# Fitting a nanobody to a helical surface

On a carrier domain-containing protein from the Parcubacteria group, a mostly helical patch presents hydrophobic side chains bordered by charged ones. This is the surface our nanobody covers. All structures and binding outcomes here are computed predictions, not measurements.

Target sequence: MKDAEVKLRKLLSDILKIAPDTITDDTSPETTESWDSFNGLMIAAELEKTYQVEFTMDEIITTKNVGDIKKNLRNHHIDI

Starting nanobody: EVQLVESGGGLVQAGGSLRLSCVASGILRSNYLYAWYRQPPGNERDWVATILKGLTVYADSVKGRFTVSRDNAKNTLYLQMNSLEPEDTATYYCWDYYRNIWGQGTLVTVSS

In silico complex, binder last:
């Protein structure tokens, strides 16, 4: 598992209060009760802080699941 | 050091409006997350609204009635509260997520 993915799992686990090993690319607000609109924006802010990236508003709005988070990180040159 | 000071609270009739201000002593950053919370008497602090960049999200209980905005020139966050209900009675706080600092709060009382 790449270091960036370990960081992502810890970040999501801390905010969403779920176990890191339960997180998959399909993990989403639809599958995760704790992933409400508040925590959704918290995740976006913490991702920018953790990975030192600046997402566009469009990237934040179109994120549906963890797979989309990884895709956005890759577009910002994070090896994940 | 950055400080946040809320103002604009007071007594208002049900159905009325108030605009709360949160003035920062430092620079508000457009890429930072800021939020409004409220604490009803005898209860825990509840999330109200969040702004991150140009994105805003609201608690279900306030959607369509409350609007958060930011004026970076004045280092001020606003909470416009319309169609106020007695259940909106609370002390309102602003929060800077990145710096983890809170304001002192401003009391809003909504009477029937």
């Amino acid at each position: 598992m790449k270091d960036a993915e370990v960081k992502l799992r810890k970040l999501l686990s801390d905010i969403l209060k779920i176990a890191p090993d339960t997180i998959t690319d399909d993990t989403s607000p639809e599958t995760t009760e704790s992933w409400d609109s508040f925590n959704g924006l918290m995740i976006a802010a913490e991702l920018e802080k953790t990975y030192q990236v600046e997402f566009t508003m469009d990237e934040i709005i179109t994120t549906k699941n963890v797979g989309d988070i990884k895709k956005n990180l890759r577009n910002h040159h994070i090896d994940i | 050091e950055v400080q946040l000071v809320e103002s604009g609270g007071g007594l208002v009739q049900a159905g009325g409006s108030l605009r709360l201000s949160c003035v920062a002593s430092g620079i508000l950053r457009s890429n930072y997350l800021y939020a409004w919370y409220r604490q009803p008497p005898g209860n825990e602090r509840d999330w109200v609204a969040t702004i991150l960049k140009g994105l805003t999200v609201y608690a279900d209980s306030v959607k369509g009635r409350f609007t958060v905005s930011r004026d970076n020139a004045k280092n001020t966050l606003y909470l416009q509260m319309n169609s106020l209900e007695p259940e909106d009675t609370a002390t309102y706080y602003c929060w800077d997520y990145y710096r983890n600092i809170w304001g002192q709060g401003t009391l809003v009382t909504v009477s029937s």

Numbering runs sequentially along each chain. The binder's CDR1 loop meets target L41, M42 and A45. CDR2 also touches L41 and reaches E48, M57 and I60, while CDR3 extends from M42 to K49. Each variant is made from the best design so far, the parent, and compared with it.

## 1. What do L33I and Y97R do together?

The pair is predicted to be very damaging, and no reliable pose emerges. In the parent, both positions touch target M42 and A45. Isoleucine's different branching or arginine's charge may suit that nonpolar surface poorly.

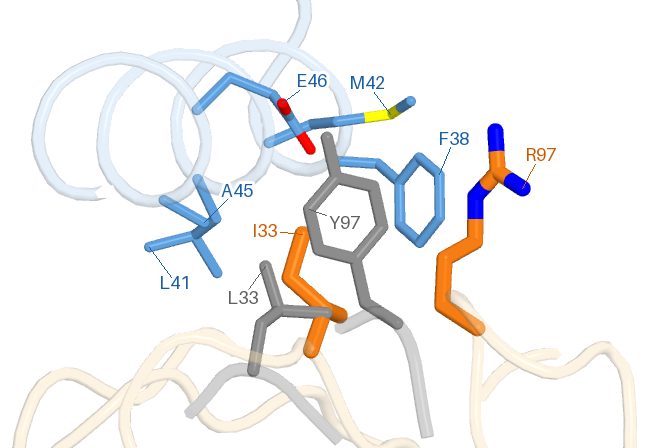
L33I and Y97R, with old side chains gray, new ones orange, and target residues including L41, M42 and E46 blue. Each close-up shows one of several predicted models, with close polar atoms joined by dashes; the discussion ignores those that don't recur across predictions.

## 2. How does V57W fare?

Predicted binding is much weaker. The CDR2 valine rests against target S37 and L41, whereas the variant cannot be placed with confidence. Tryptophan is probably too bulky here.

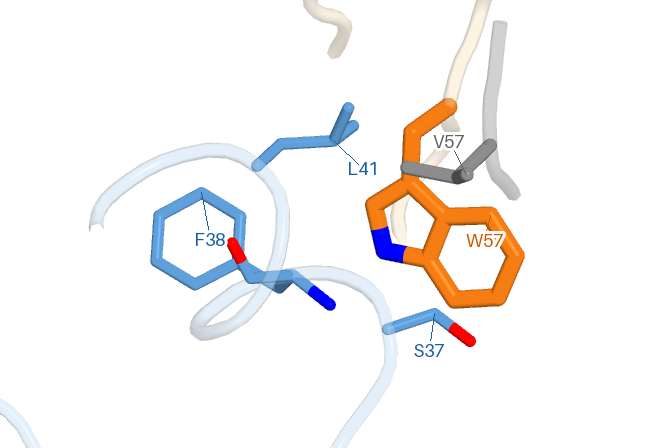
V57W beside target S37, F38 and L41.

## 3. What comes of L52F with Y97V?

The predicted effect is negative. In CDR2, F52 keeps target L41 and A45 and adds A44, E48 and I60. But V97 retains only M42, losing A45 and a hydrogen bond to E46, and binder W95 loses M42. These CDR3 losses may outweigh the gains.

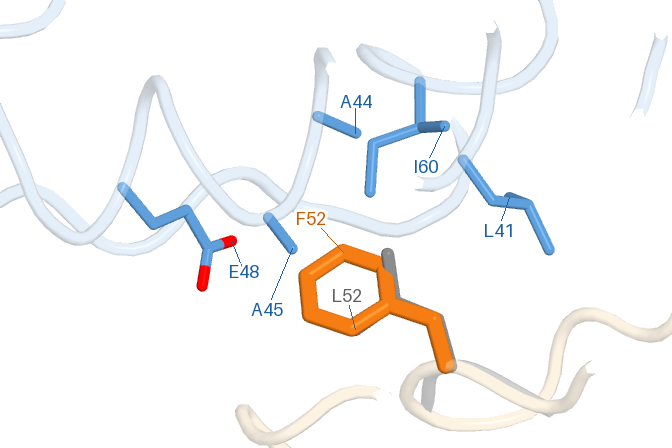
L52F among target L41, A44, A45, E48 and I60.

## 4. What about L33S with Y97F?

This is a far poorer predicted binder, with no dependable pose. Serine removes most of the CDR1 side chain covering target L41, M42 and A45, and phenylalanine lacks tyrosine's hydroxyl for bonding to E46. Either could matter.

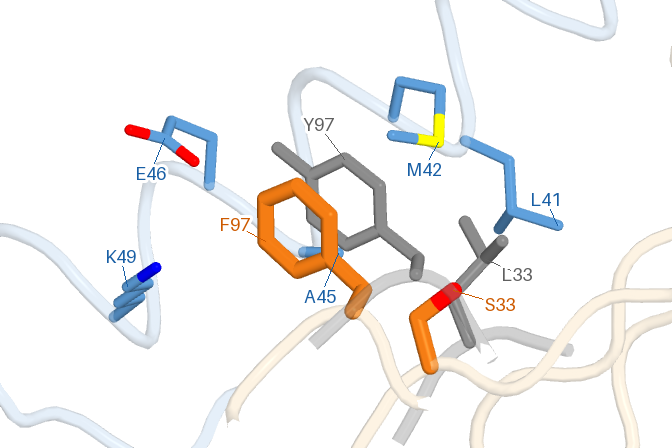
L33S and Y97F near target L41, M42, A45 and E46.

## 5. What does Y97P do?

It is predicted to be highly damaging, leaving the binding geometry uncertain. Proline removes the ring lying against target M42 and A45, and its constrained backbone may distort CDR3.

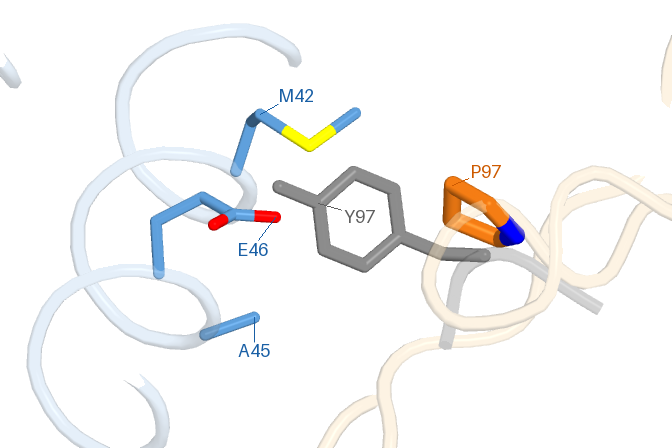
Y97P with target M42, A45 and E46.

## 6. How do T50F and K53Y fare?

The predicted effect is strongly negative, and no convincing complex forms in the model. Tyrosine cannot replace lysine's salt bridge to target E48, while phenylalanine may crowd L41, which threonine touches. The two CDR2 effects cannot be separated.

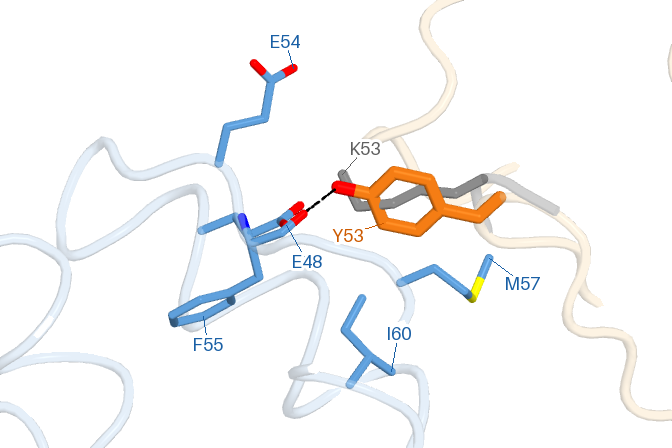
K53Y near target E48, E54, M57 and I60.

## 7. What happens with T50S and L55M?

The pair is predicted to be tolerated, with no clear gain, so the parent stays. S50 only grazes target L41 and F38, while M55 keeps M57 and I60 but loses L41 and I61. A new salt bridge from binder K53 to target E54 may compensate.

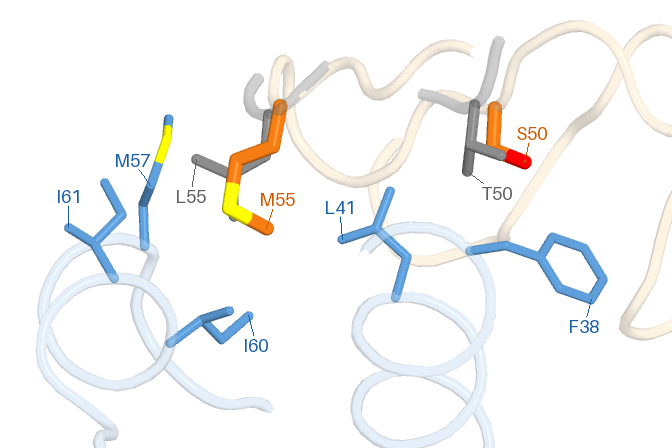
T50S and L55M facing target F38, L41, M57 and I60.

## 8. What follows from G54Q and V57A?

Predicted binding is stronger, and both CDR2 substitutions are carried forward. Q54 rests against target M57, which glycine scarcely reached, and A57 preserves the contacts with S37 and L41. Binder L52 gains target A44, while binder Y98 meets A45 and hydrogen-bonds to its backbone. The loops may settle more snugly, though neither substitution can be credited alone.

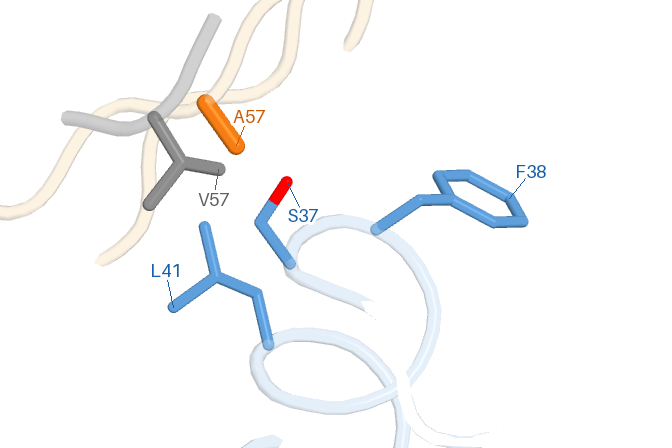
V57A beside target S37, F38 and L41.

## 9. What about L52P with Y97L?

The variant is a much poorer predicted binder and has no trustworthy pose. Proline may disturb CDR2 where leucine covers target L41, A44 and A45, and the L97 side chain cannot hydrogen-bond to E46.

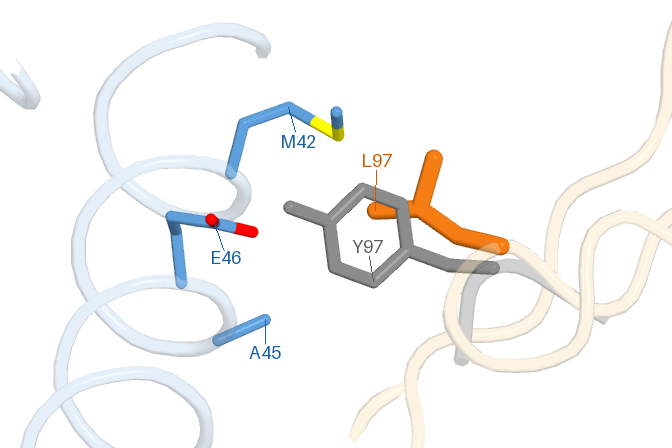
Y97L laid onto the earlier design's pose, near target M42, A45 and E46.

## 10. What does L52G do?

Predicted binding is far weaker, and the nanobody's placement becomes uncertain. Glycine leaves no side chain to cover target L41, A44 and A45 and may loosen the loop. This suggests that position 52 needs hydrophobic bulk.

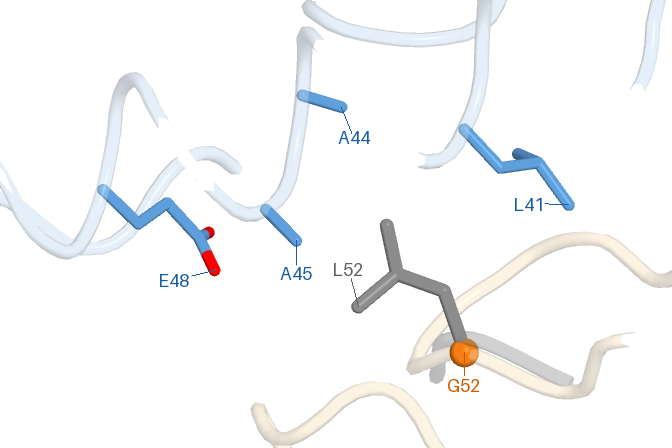
L52G laid onto the earlier design's pose, near target L41, A44, A45 and E48.

## 11. How does L52F fare alone?

It is predicted to be advantageous and joins the parent. The ring lies over target A44 and A45, whose small side chains plausibly leave it room, and gives up L41. Binder K53 gains a salt bridge to target E54, while binder L55 loses I60. This points to Y97V as the liability in variant 3, although the parent differed there.

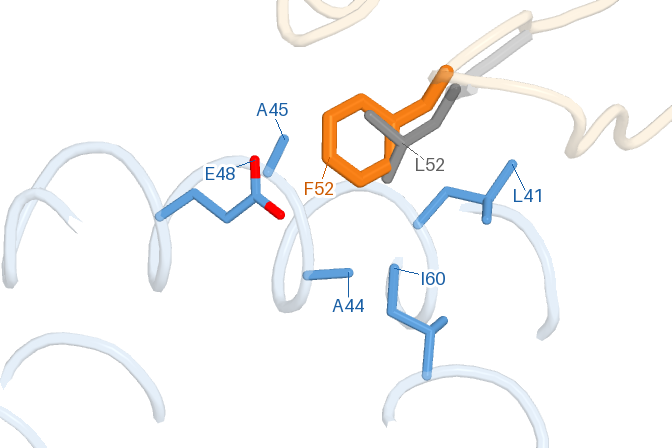
L52F among target L41, A44, A45, E48 and I60.

## 12. What do Y97D and Y98R do together?

The predicted effect is positive, making this the new parent. D97 still touches target M42 but trades the hydrogen bond to E46 for a like charge nearby. R98 keeps target K49, also a like charge, and loses both interactions with A45. Binder L55 regains target I60, but otherwise the contacts do not explain the improvement.

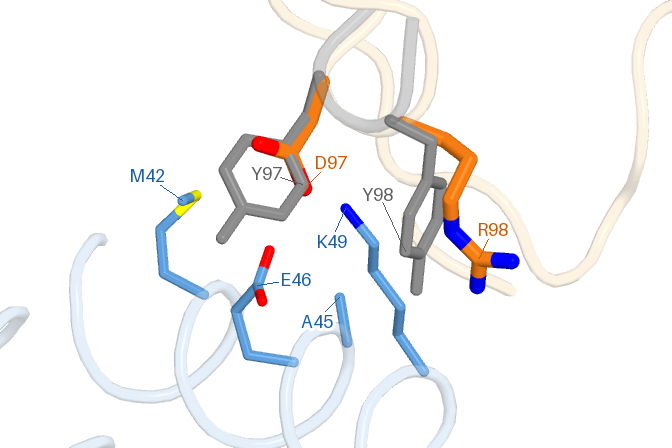
Y97D and Y98R facing target M42, A45, E46 and K49.

## 13. What comes of K53M with L55A?

The pair is predicted to be severely damaging. M53 still touches target M57 and I60 but cannot form the salt bridge to E48. A55 keeps L41 and falls short of M57 and I60. Lost charge pairing, lost hydrophobic cover or both could be responsible.

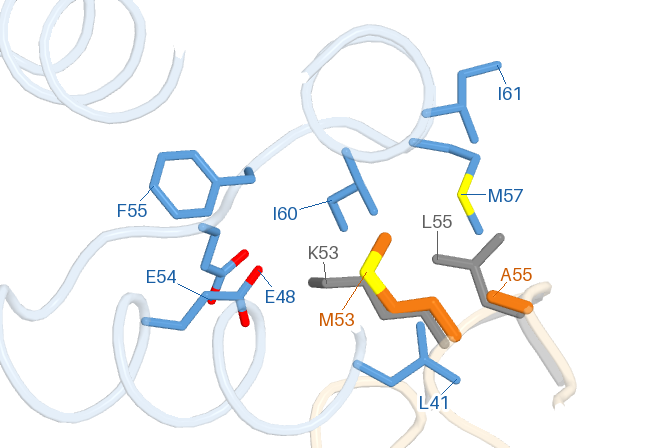
K53M and L55A near target L41, E48, M57 and I60.

## 14. What happens with T50I?

Predicted binding is about the same, and the parent is kept. Isoleucine retains target L41 and adds F38, so threonine's hydroxyl seems dispensable and the extra contact brings no evident benefit.

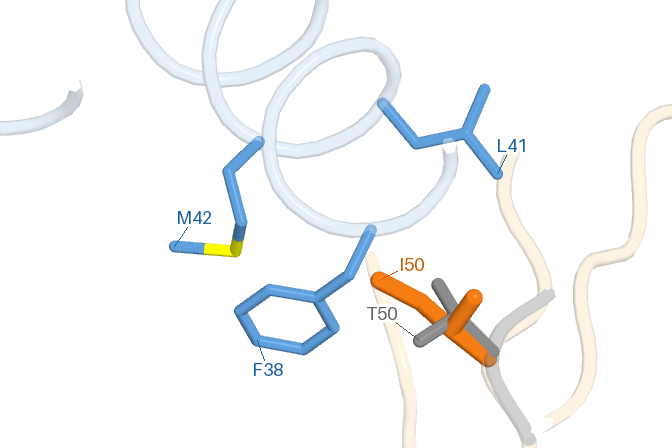
T50I with target F38, L41 and M42.

## 15. How does L33Q fare?

The predicted effect is sharply negative. Q33 keeps target M42 and A45 but loses L41, and binder D97 loses M42. A polar amide is probably a poor replacement for leucine on this oily surface.

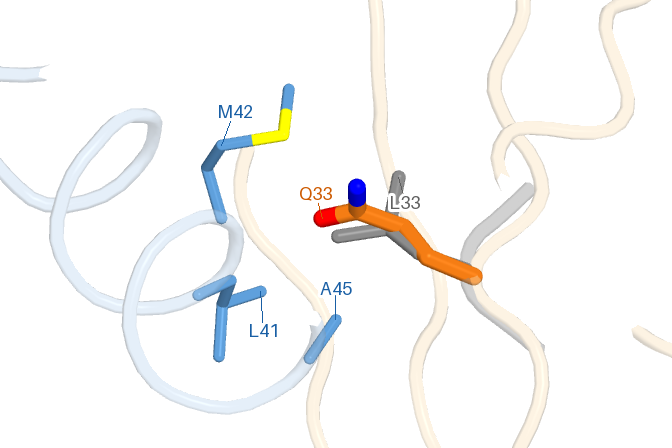
L33Q against target L41, M42 and A45.

## 16. What does T56Y do?

It is predicted to be tolerated, without displacing the parent. Threonine and tyrosine both only brush target L41, so this CDR2 side chain probably contributes little.

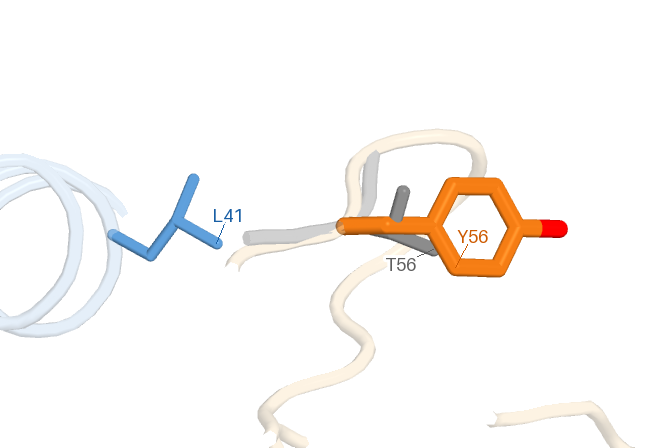
T56Y near target L41.

## 17. What about T50R with F52T?

Predicted binding is much weaker, with no credible pose. Arginine brings a long, charged side chain where threonine met target L41, and F52T removes the ring over A44 and A45. Either might disrupt the hydrophobic fit.

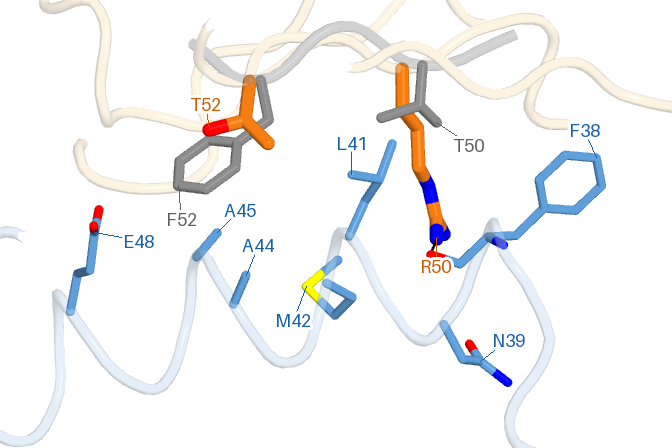
T50R and F52T near target F38, L41, A44 and A45.

## 18. What follows from L55P?

The variant is a far poorer predicted binder. Proline keeps target M57 but loses L41 and I60, suggesting that leucine's reach matters, though a backbone change could also contribute.

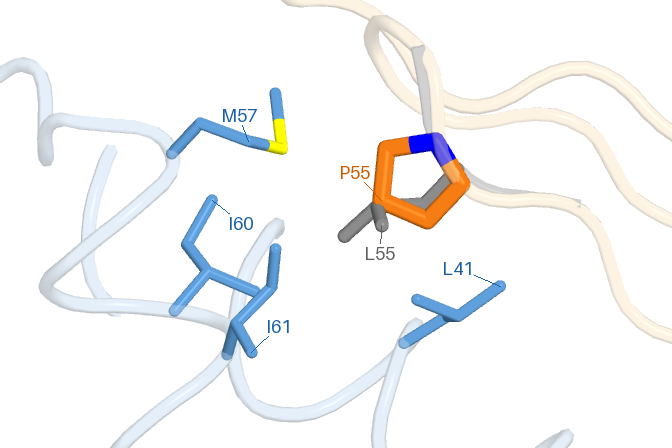
L55P among target L41, M57, I60 and I61.

## What this target wants

The best design is variant 12, a far better predicted binder than the start, with a confidently modelled interface. It carries L52F, G54Q, V57A, Y97D and Y98R.

Final nanobody: EVQLVESGGGLVQAGGSLRLSCVASGILRSNYLYAWYRQPPGNERDWVATIFKQLTAYADSVKGRFTVSRDNAKNTLYLQMNSLEPEDTATYYCWDDRRNIWGQGTLVTVSS

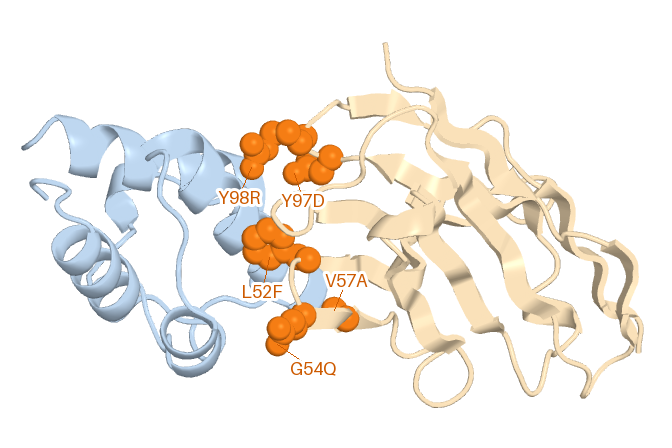
The final complex, with the target pale blue, the binder pale orange and side chains that differ from the start as orange spheres.

The predictions favor hydrophobic cover from three binder positions: leucine at 33 over target L41, M42 and A45, phenylalanine at 52 over A44 and A45, and leucine at 55 spanning L41, M57 and I60. Binder W47 in the framework and W95 in CDR3 meet target F38 and M42 respectively, but neither is varied.

Around that core, the favored design has lysine at 53 paired with target E48, glutamine at 54, a small side chain at 57 and a modest, uncharged one at 50. D97 and R98 are favored as a pair, for reasons the contacts leave unclear.

The predictions argue against a polar residue at 33, glycine at 52, tryptophan at 57 and proline at 55 or 97. Very large side chains at 50 and loss of the charge at 53 also look risky, though that evidence comes only from paired substitutions.